# Side-chain changes in a minibinder against a ketosteroid isomerase-like protein

The target was a ketosteroid isomerase-like protein from Arthrobacter.

Target sequence: MDFDTVLAQYHEALDTFARGDARDIKRLYSHGRDIVLANPFGPAVRGWADVEERTDFAVAHFRDGECRSFDSLYRLVSADTAVIHEVEHWKAKVSGRAEASPFILRVTTVFRREDGTWHVALRHADPISSPDDNGPLRGGRA

Starting binder sequence: ERRLSPEERRAAERAAAQRRAMLRLLIRVLGLSEEEVLERFEVVPLYRSPGGGRYMAGYYWRGLFYSVSAPSEEEAEERLREQLERRRR

Predicted structure:
Amino acid sequence: MDFDTVLAQYHEALDTFARGDARDIKRLYSHGRDIVLANPFGPAVRGWADVEERTDFAVAHFRDGECRSFDSLYRLVSADTAVIHEVEHWKAKVSGRAEASPFILRVTTVFRREDGTWHVALRHADPISSPDDNGPLRGGRA
Amino acid sequence: ERRLSPEERRAAERAAAQRRAMLRLLIRVLGLSEEEVLERFEVVPLYRSPGGGRYMAGYYWRGLFYSVSAPSEEEAEERLREQLERRRR
């Protein structure tokens, strides 16, 4: 399966995740001991057992949502490794909120090929407050 | 070069039709001719999620892959417009 097909599946899996379903994203992850998830819900974790637990924790906070667009900023695809940097535009009910709110994640994803199939090996996703000049830094530094 | 099976031929025909649908969306969104769109973009099939009625509309621009997800083709068009506006440079 080529990388572009897996990337499209990854985008679809994130959209599905926004509705509280992590099954597809879990299938796309490598289940190795060296994979990493660093999302906004806590410290980075390493290894499938911890990545699965963190994914389950995170998805429980998402309802009635969508990941609306995936705006690419960087792509490097080699024979067995691919690196993508994207801005993800989400809208979802998060952490028990009554109404869906938009939010933007800045995301680096590393994929690797294992036995001829591409899998997510690392996802680093941090929020930004605004696509303008200093969103998160205004909140933390002002 | 091997002959395609009937299933492979049907899949290729579906992908081609879906690619034409995506091309039409880009033409409408950009207000460009078909030739101009094809010079600037690599167009991939307009994808409909099997179980949910969701559309994934994707394309390559300057070697980078972009996509939007929407519950209808009309909403996919709107989201593509918003995405392309964000990338005016």

All structures and effects on binding were computed, not measured, and reflect a structure prediction model's assessment of the interface.

## Trial 1: E1M, V44K and R87V

With E1M, V44K and R87V, the binder scored far above the starting design. None of the original residues had a steady target contact, nor did M1 in a loop or K44 in strand 1. V87, in helix 3, settled against target D71. Binder Q83 stopped packing on that aspartate, while binder F65 gained contact with target A8. Valine may have suited this spot better than a long, flexible arginine, but no change was tested alone, so none could take the credit. All three were carried forward.

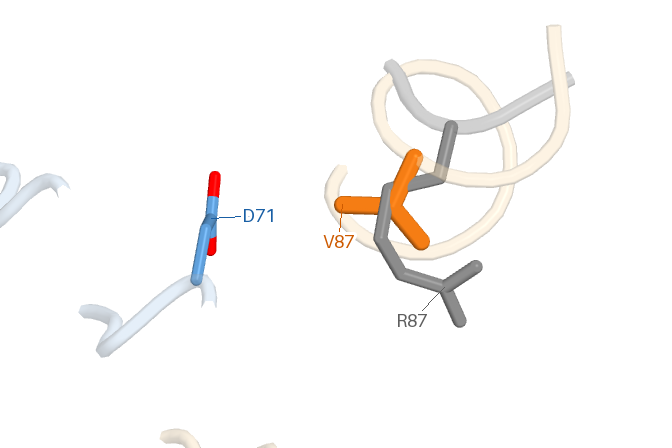
R87V beside target D71, with the old side chain in gray, the new one in orange and the target in blue. Dashes in these pictures mark polar contacts in a single prediction; only those that persist from model to model count as bonds in the text.

## Trial 2: M56L, F65S and R86T

Combining M56L, F65S and R86T made predicted binding far weaker than in the best design so far. Binder M56 in strand 3 had rested on target H11 and E12, and F65 in strand 4 on target L7, A8 and H11. R86 in helix 3 had engaged target S69, D71 and H89. The variant could not be placed reliably. Losing both an aromatic ring and a salt bridge was a plausible cause, though the effects were inseparable.

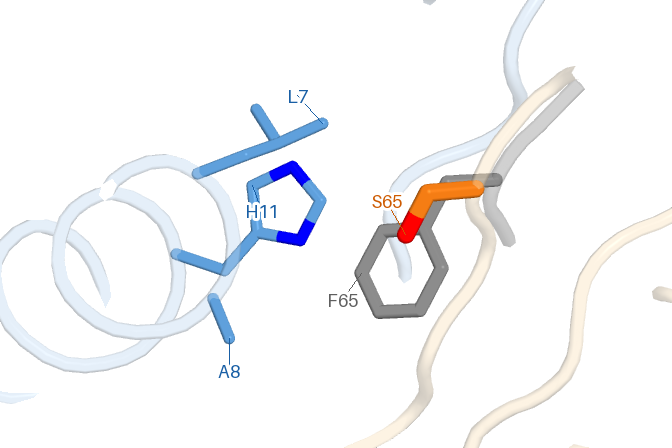
F65S near target L7, A8 and H11, with the variant laid onto the earlier pose.

## Trial 3: S67E, S69R and V87Y

Together, S67E, S69R and V87Y were predicted to destabilize the complex. In binder strand 4, E67 kept the hydrogen bond to target H11. R69 exchanged serine's hydrogen bonds to target D15 and the C67 backbone for salt bridges with target E12 and D15. Y87 hydrogen-bonded to target D71 and reached target L73. Elsewhere, binder S49, R54 and M56 lost contacts with target E12, R19 and H11, respectively. The larger side chains may have disturbed their neighbours at a cost that the new contacts did not repay.

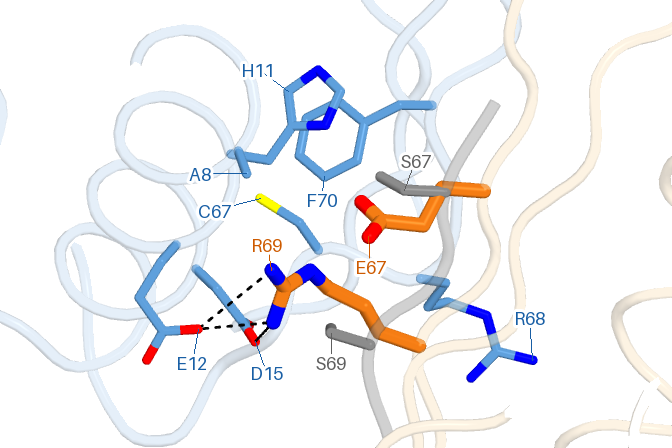
S69R and S67E with target residues including H11, E12 and D15.

## Trial 4: F65D

F65D scored below the best design so far. The phenylalanine had covered L7, A8 and H11 on a target helix, whereas the aspartate formed a salt bridge with target R75 in a different binding pose. A short, charged side chain was probably a poor match for the largely nonpolar patch left by the ring.

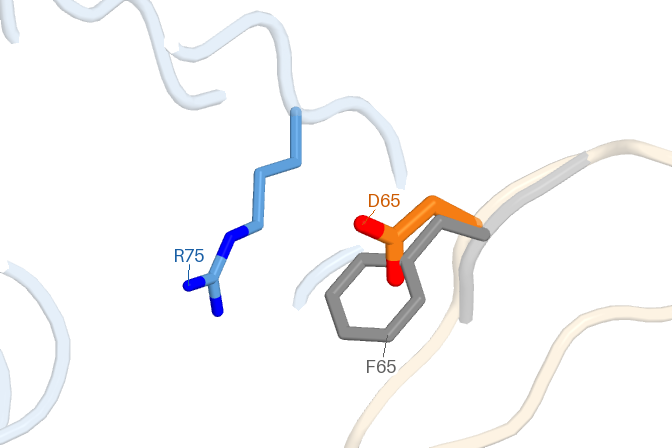
F65D and target R75, with the old binder laid onto the new pose.

## Trial 5: F65M

Predicted binding was weaker with F65M. Methionine still touched target L7 but no longer A8 or H11, and a new salt bridge between binder K44 and target D4 did not compensate. Hydrophobicity alone seemed insufficient, perhaps because a thin, flexible chain could not span the patch as a flat ring did.

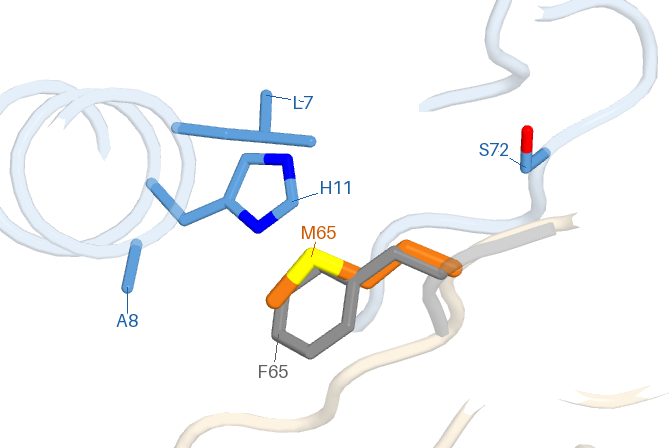
F65M with target L7, A8, H11 and S72.

## Trial 6: Y60V

Y60V, in strand 3, was predicted to stabilize the complex. Tyrosine had hydrogen-bonded to target D4 and lain against both D4 and R75, while valine only grazed D4. Binder K44 now packed against that aspartate and formed a salt bridge with it, although the like-charged binder E42 also came close. The smaller valine, a residue well suited to strands, may have made room for the lysine. The change was carried forward.

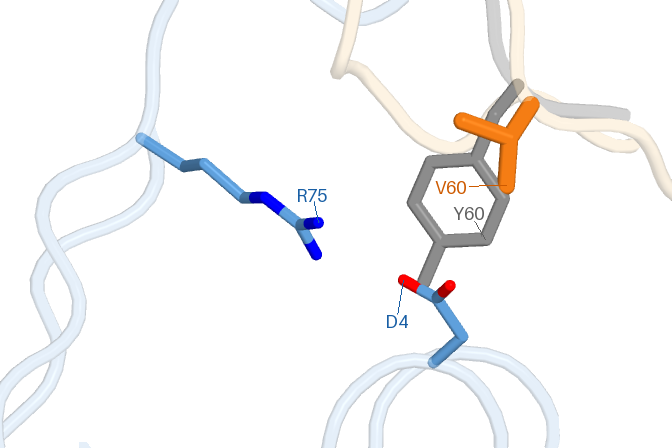
Y60V with target D4 and R75.

## Trial 7: R54L

The R54L variant scored far below the best design so far, which now included V60. From strand 3, the arginine had formed salt bridges with target D15 and E66, despite lying against the positively charged target R19. Leucine gave no dependable binding pose, probably because it offered no charge to these two acidic residues.

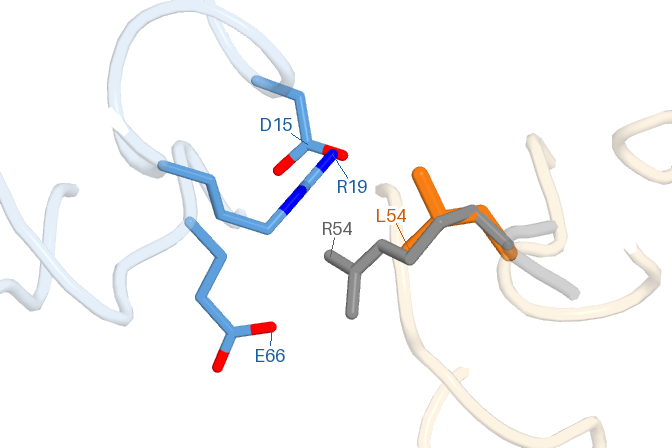
R54L laid onto the earlier pose, with target D15, R19 and E66.

## Trial 8: R54E, S69D and R79Y

R54E, S69D and R79Y were jointly predicted to destabilize the complex greatly. Binder R54 and S69 had both engaged target D15, while R54 and R79, the latter in helix 3, had paired with target E66. The variant's placement was uncertain. Removing two positive charges and adding two negative ones probably caused repulsion from this acidic patch, though no single change could be blamed.

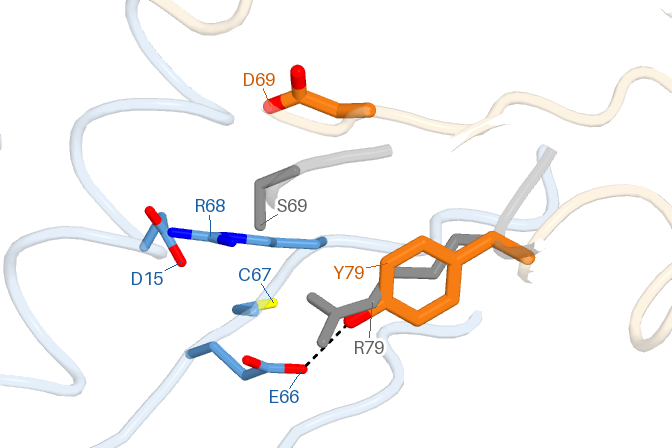
S69D and R79Y with target D15, E66, C67 and R68.

## Trial 9: F65K

With F65K, predicted binding was far weaker. The ring had been seated on target D4, L7, A8 and H11, but lysine merely brushed that region. Binder K44 also stopped packing against target D4, as did binder L64 against target R75. Like the aspartate and methionine variants, this suggested that the site favored a broad, uncharged surface.

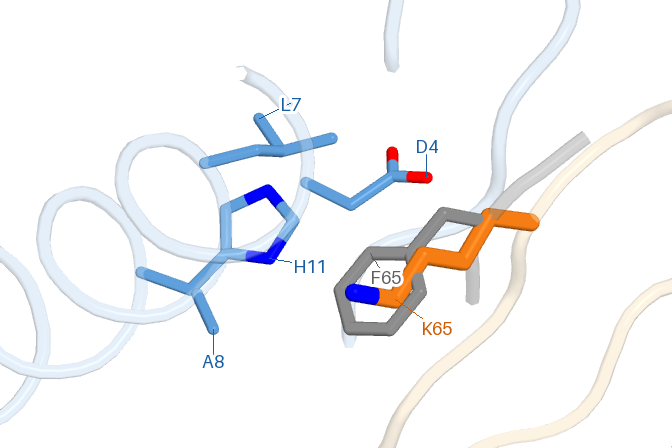
F65K with target D4, L7, A8 and H11.

## Trial 10: R79D

The charge reversal R79D scored below the best design so far. Arginine had formed a salt bridge with target E66 while lying against target R68, and aspartate paired with R68 instead. Binder M56 lost its contact with target H11, and binder S69 its hydrogen bond to the target C67 backbone. The link to E66 and these other contacts apparently mattered more than relieving the repulsion between two arginines.

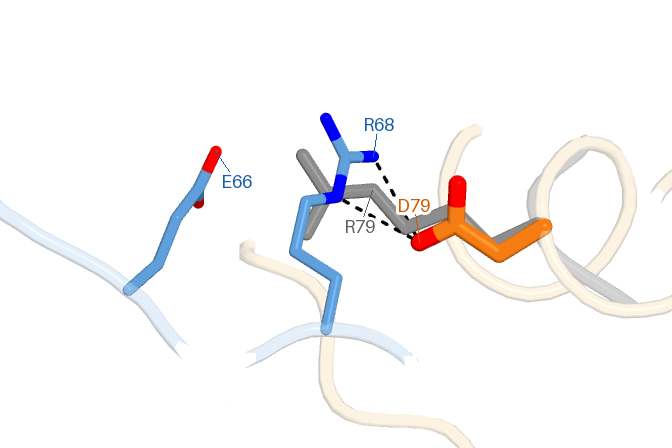
R79D with target E66 and R68.

## Trial 11: R86M

R86M was predicted to destabilize the complex. The arginine had made a hydrogen bond to target S69 and a salt bridge with target D71, and had leaned on target H89. Methionine held no lasting contact, and the binder adopted a different pose. A long side chain without the charged, hydrogen-bonding tip seemed unable to secure helix 3.

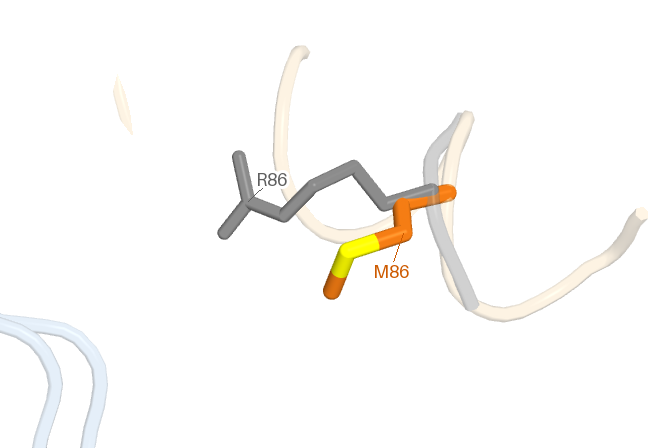
R86M, with the old binder laid onto the new pose.

## Trial 12: R54Y

Predicted binding became far weaker after R54Y. Tyrosine could not reproduce the salt bridges to target D15 and E66, and no trustworthy arrangement of the complex emerged. Taken with the leucine result, this pointed to positive charge, more than bulk or a polar group, as the requirement here.

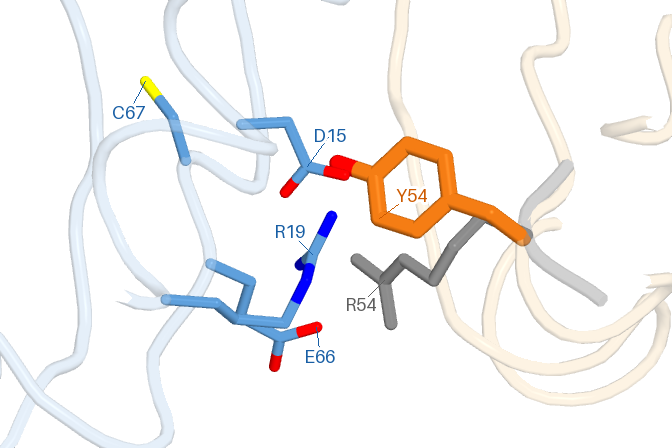
R54Y laid onto the earlier pose, with target D15, R19, E66 and C67.

## Trial 13: V87L

V87L scored about level with the best design so far and was not kept. Leucine lacked valine's steady contact with target D71, which suggested that this contact contributed little by itself.

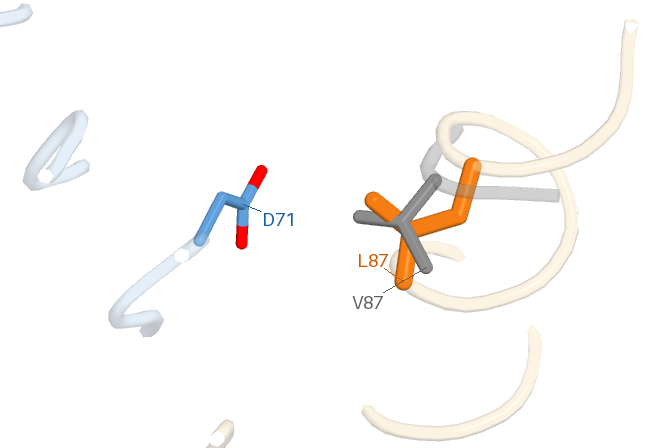
V87L with target D71.

## Trial 14: V87T

V87T left predicted binding essentially unchanged. Threonine, branched like valine but carrying a hydroxyl, preserved the packing against target D71. The position appeared tolerant of modest differences in size and polarity, and valine was retained.

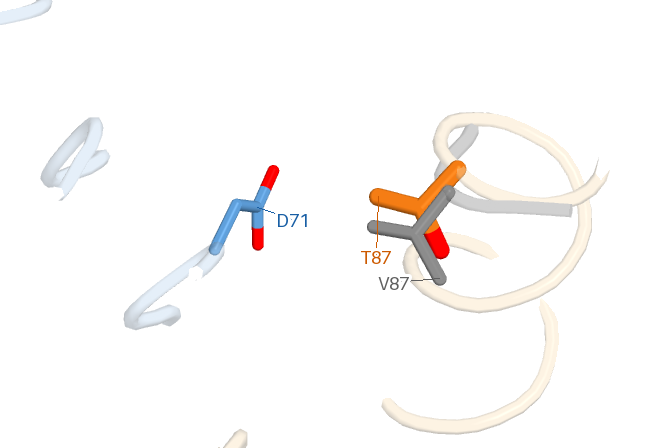
V87T with target D71.

## Trial 15: R86Y

A binder carrying R86Y scored far below the best design so far. Tyrosine kept none of the arginine's contacts with target S69, D71 and H89. The pose shifted, bringing binder Y47 to target D4 and T5 and breaking the salt bridge between binder R54 and target E66. As with methionine, the movement suggested that R86 helped to position the whole binder.

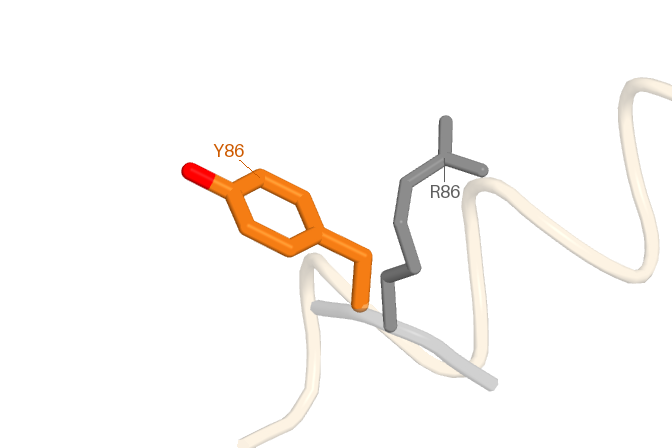
R86Y, with the old binder laid onto the new pose.

## Trial 16: F65W, S67V and R79Y

The combination of F65W, S67V and R79Y was predicted to destabilize the complex severely. The original residues had supplied packing on the target helix, a hydrogen bond to target H11 and a salt bridge with target E66, respectively. Tryptophan may have been too large, valine lacked the hydroxyl and tyrosine lacked the charge. With no reliable pose and no test of each change alone, their shares remained unknown.

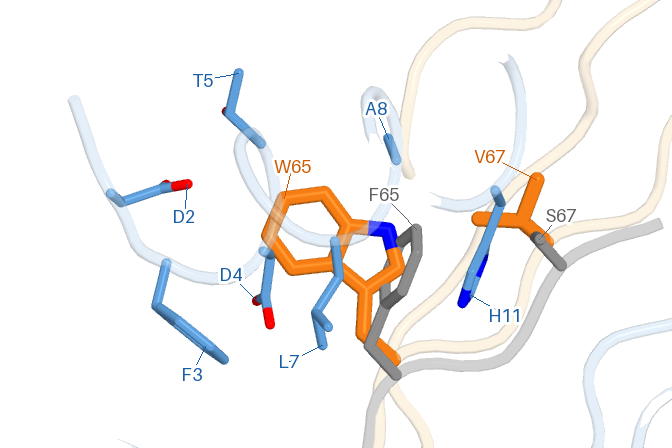
F65W and S67V laid onto the earlier pose, with target residues including D4, L7, A8 and H11.

## Trial 17: Y47Q

Y47Q, in strand 2, gave far weaker predicted binding. The tyrosine had rested against target E12, and the glutamine variant could not be positioned with confidence. That contact hardly explained so large an effect, though the ring may also have supported the binder's own sheet.

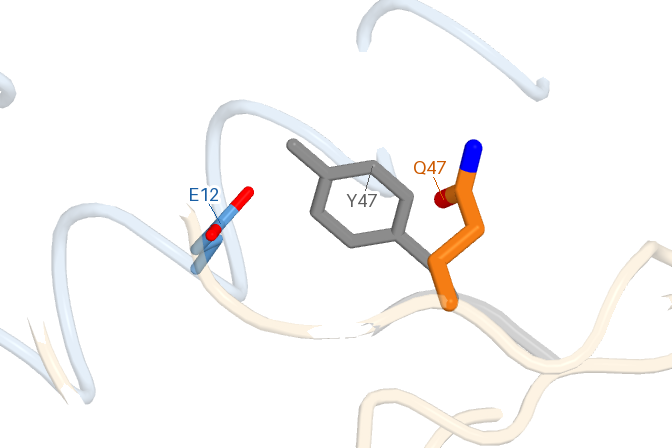
Y47Q laid onto the earlier pose, with target E12.

## Trial 18: G52S

The loop change G52S scored above the best design so far and was carried forward. Neither glycine nor serine touched the target consistently, so the contacts offered no explanation. Serine allows fewer backbone conformations and may have steadied the loop leading to binder R54.

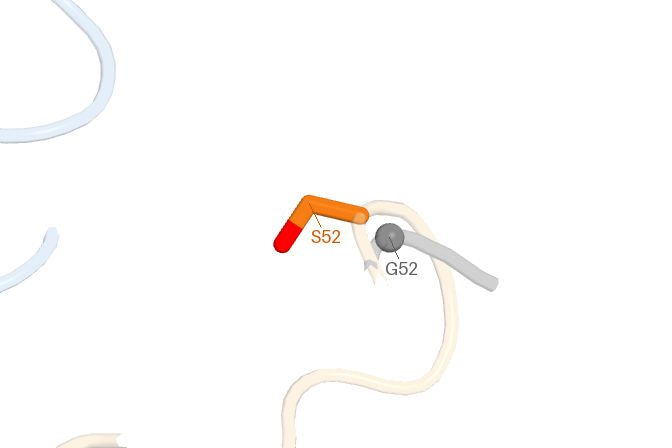
G52S in close-up.

## Trial 19: Y66R

Predicted binding stayed about the same with Y66R, in strand 4. Like tyrosine, arginine lay against target D71 and S72, and it added a hydrogen bond to the backbone of the latter. Binder R54 meanwhile stopped packing on target R19. Either side chain seemed adequate here, and the change was not kept.

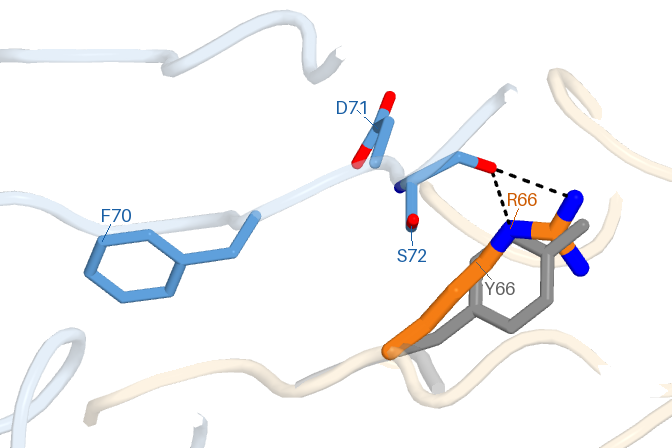
Y66R with target F70, D71 and S72.

## The best design and what the predictions favored

The best design overall came from trial 18. It carried E1M, V44K, G52S, Y60V and R87V, scored far above the starting design and had a confidently predicted interface.

Final binder sequence: MRRLSPEERRAAERAAAQRRAMLRLLIRVLGLSEEEVLERFEVKPLYRSPGSGRYMAGYVWRGLFYSVSAPSEEEAEERLREQLERVRR

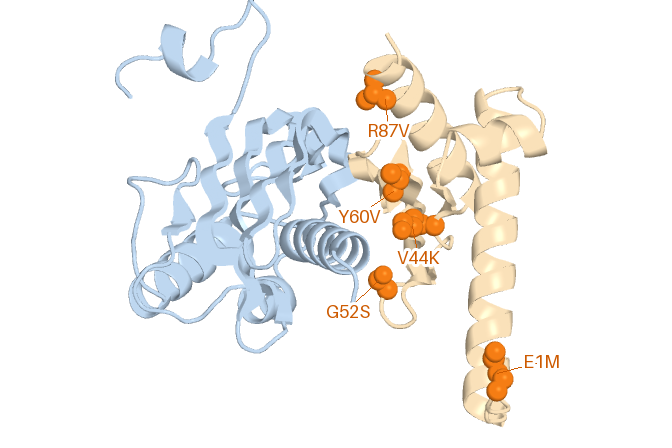
The final complex, with the target in pale blue, the binder in pale orange and the side chains that differ from the start as orange spheres.

The predictions favored a binder whose strand 4 paired with a target strand, through backbone hydrogen bonds from binder S67 and S69 to target F70 and R68. These serines also hydrogen-bonded to target H11 and D15. Small polar residues seemed suitable there, although replacements were tested only in combinations. At binder position 65, facing target L7, A8 and H11, phenylalanine was preferred to methionine, aspartate and lysine.

Arginine was favored at three binder positions opposite acidic target residues: 54 facing D15 and E66, 79 facing E66, and 86 facing D71. Tyrosine was preferred to glutamine at binder position 47, and valine to tyrosine at 60, with binder K44 available to pair with target D4. Serine was preferred to glycine at 52, while positions 66 and 87 tolerated the single changes tried.

The predictions argued against removing the positive charge at binder positions 54, 79 or 86, against giving up the rings at 47 or 65, and against enlarging 67, 69 and 87 together.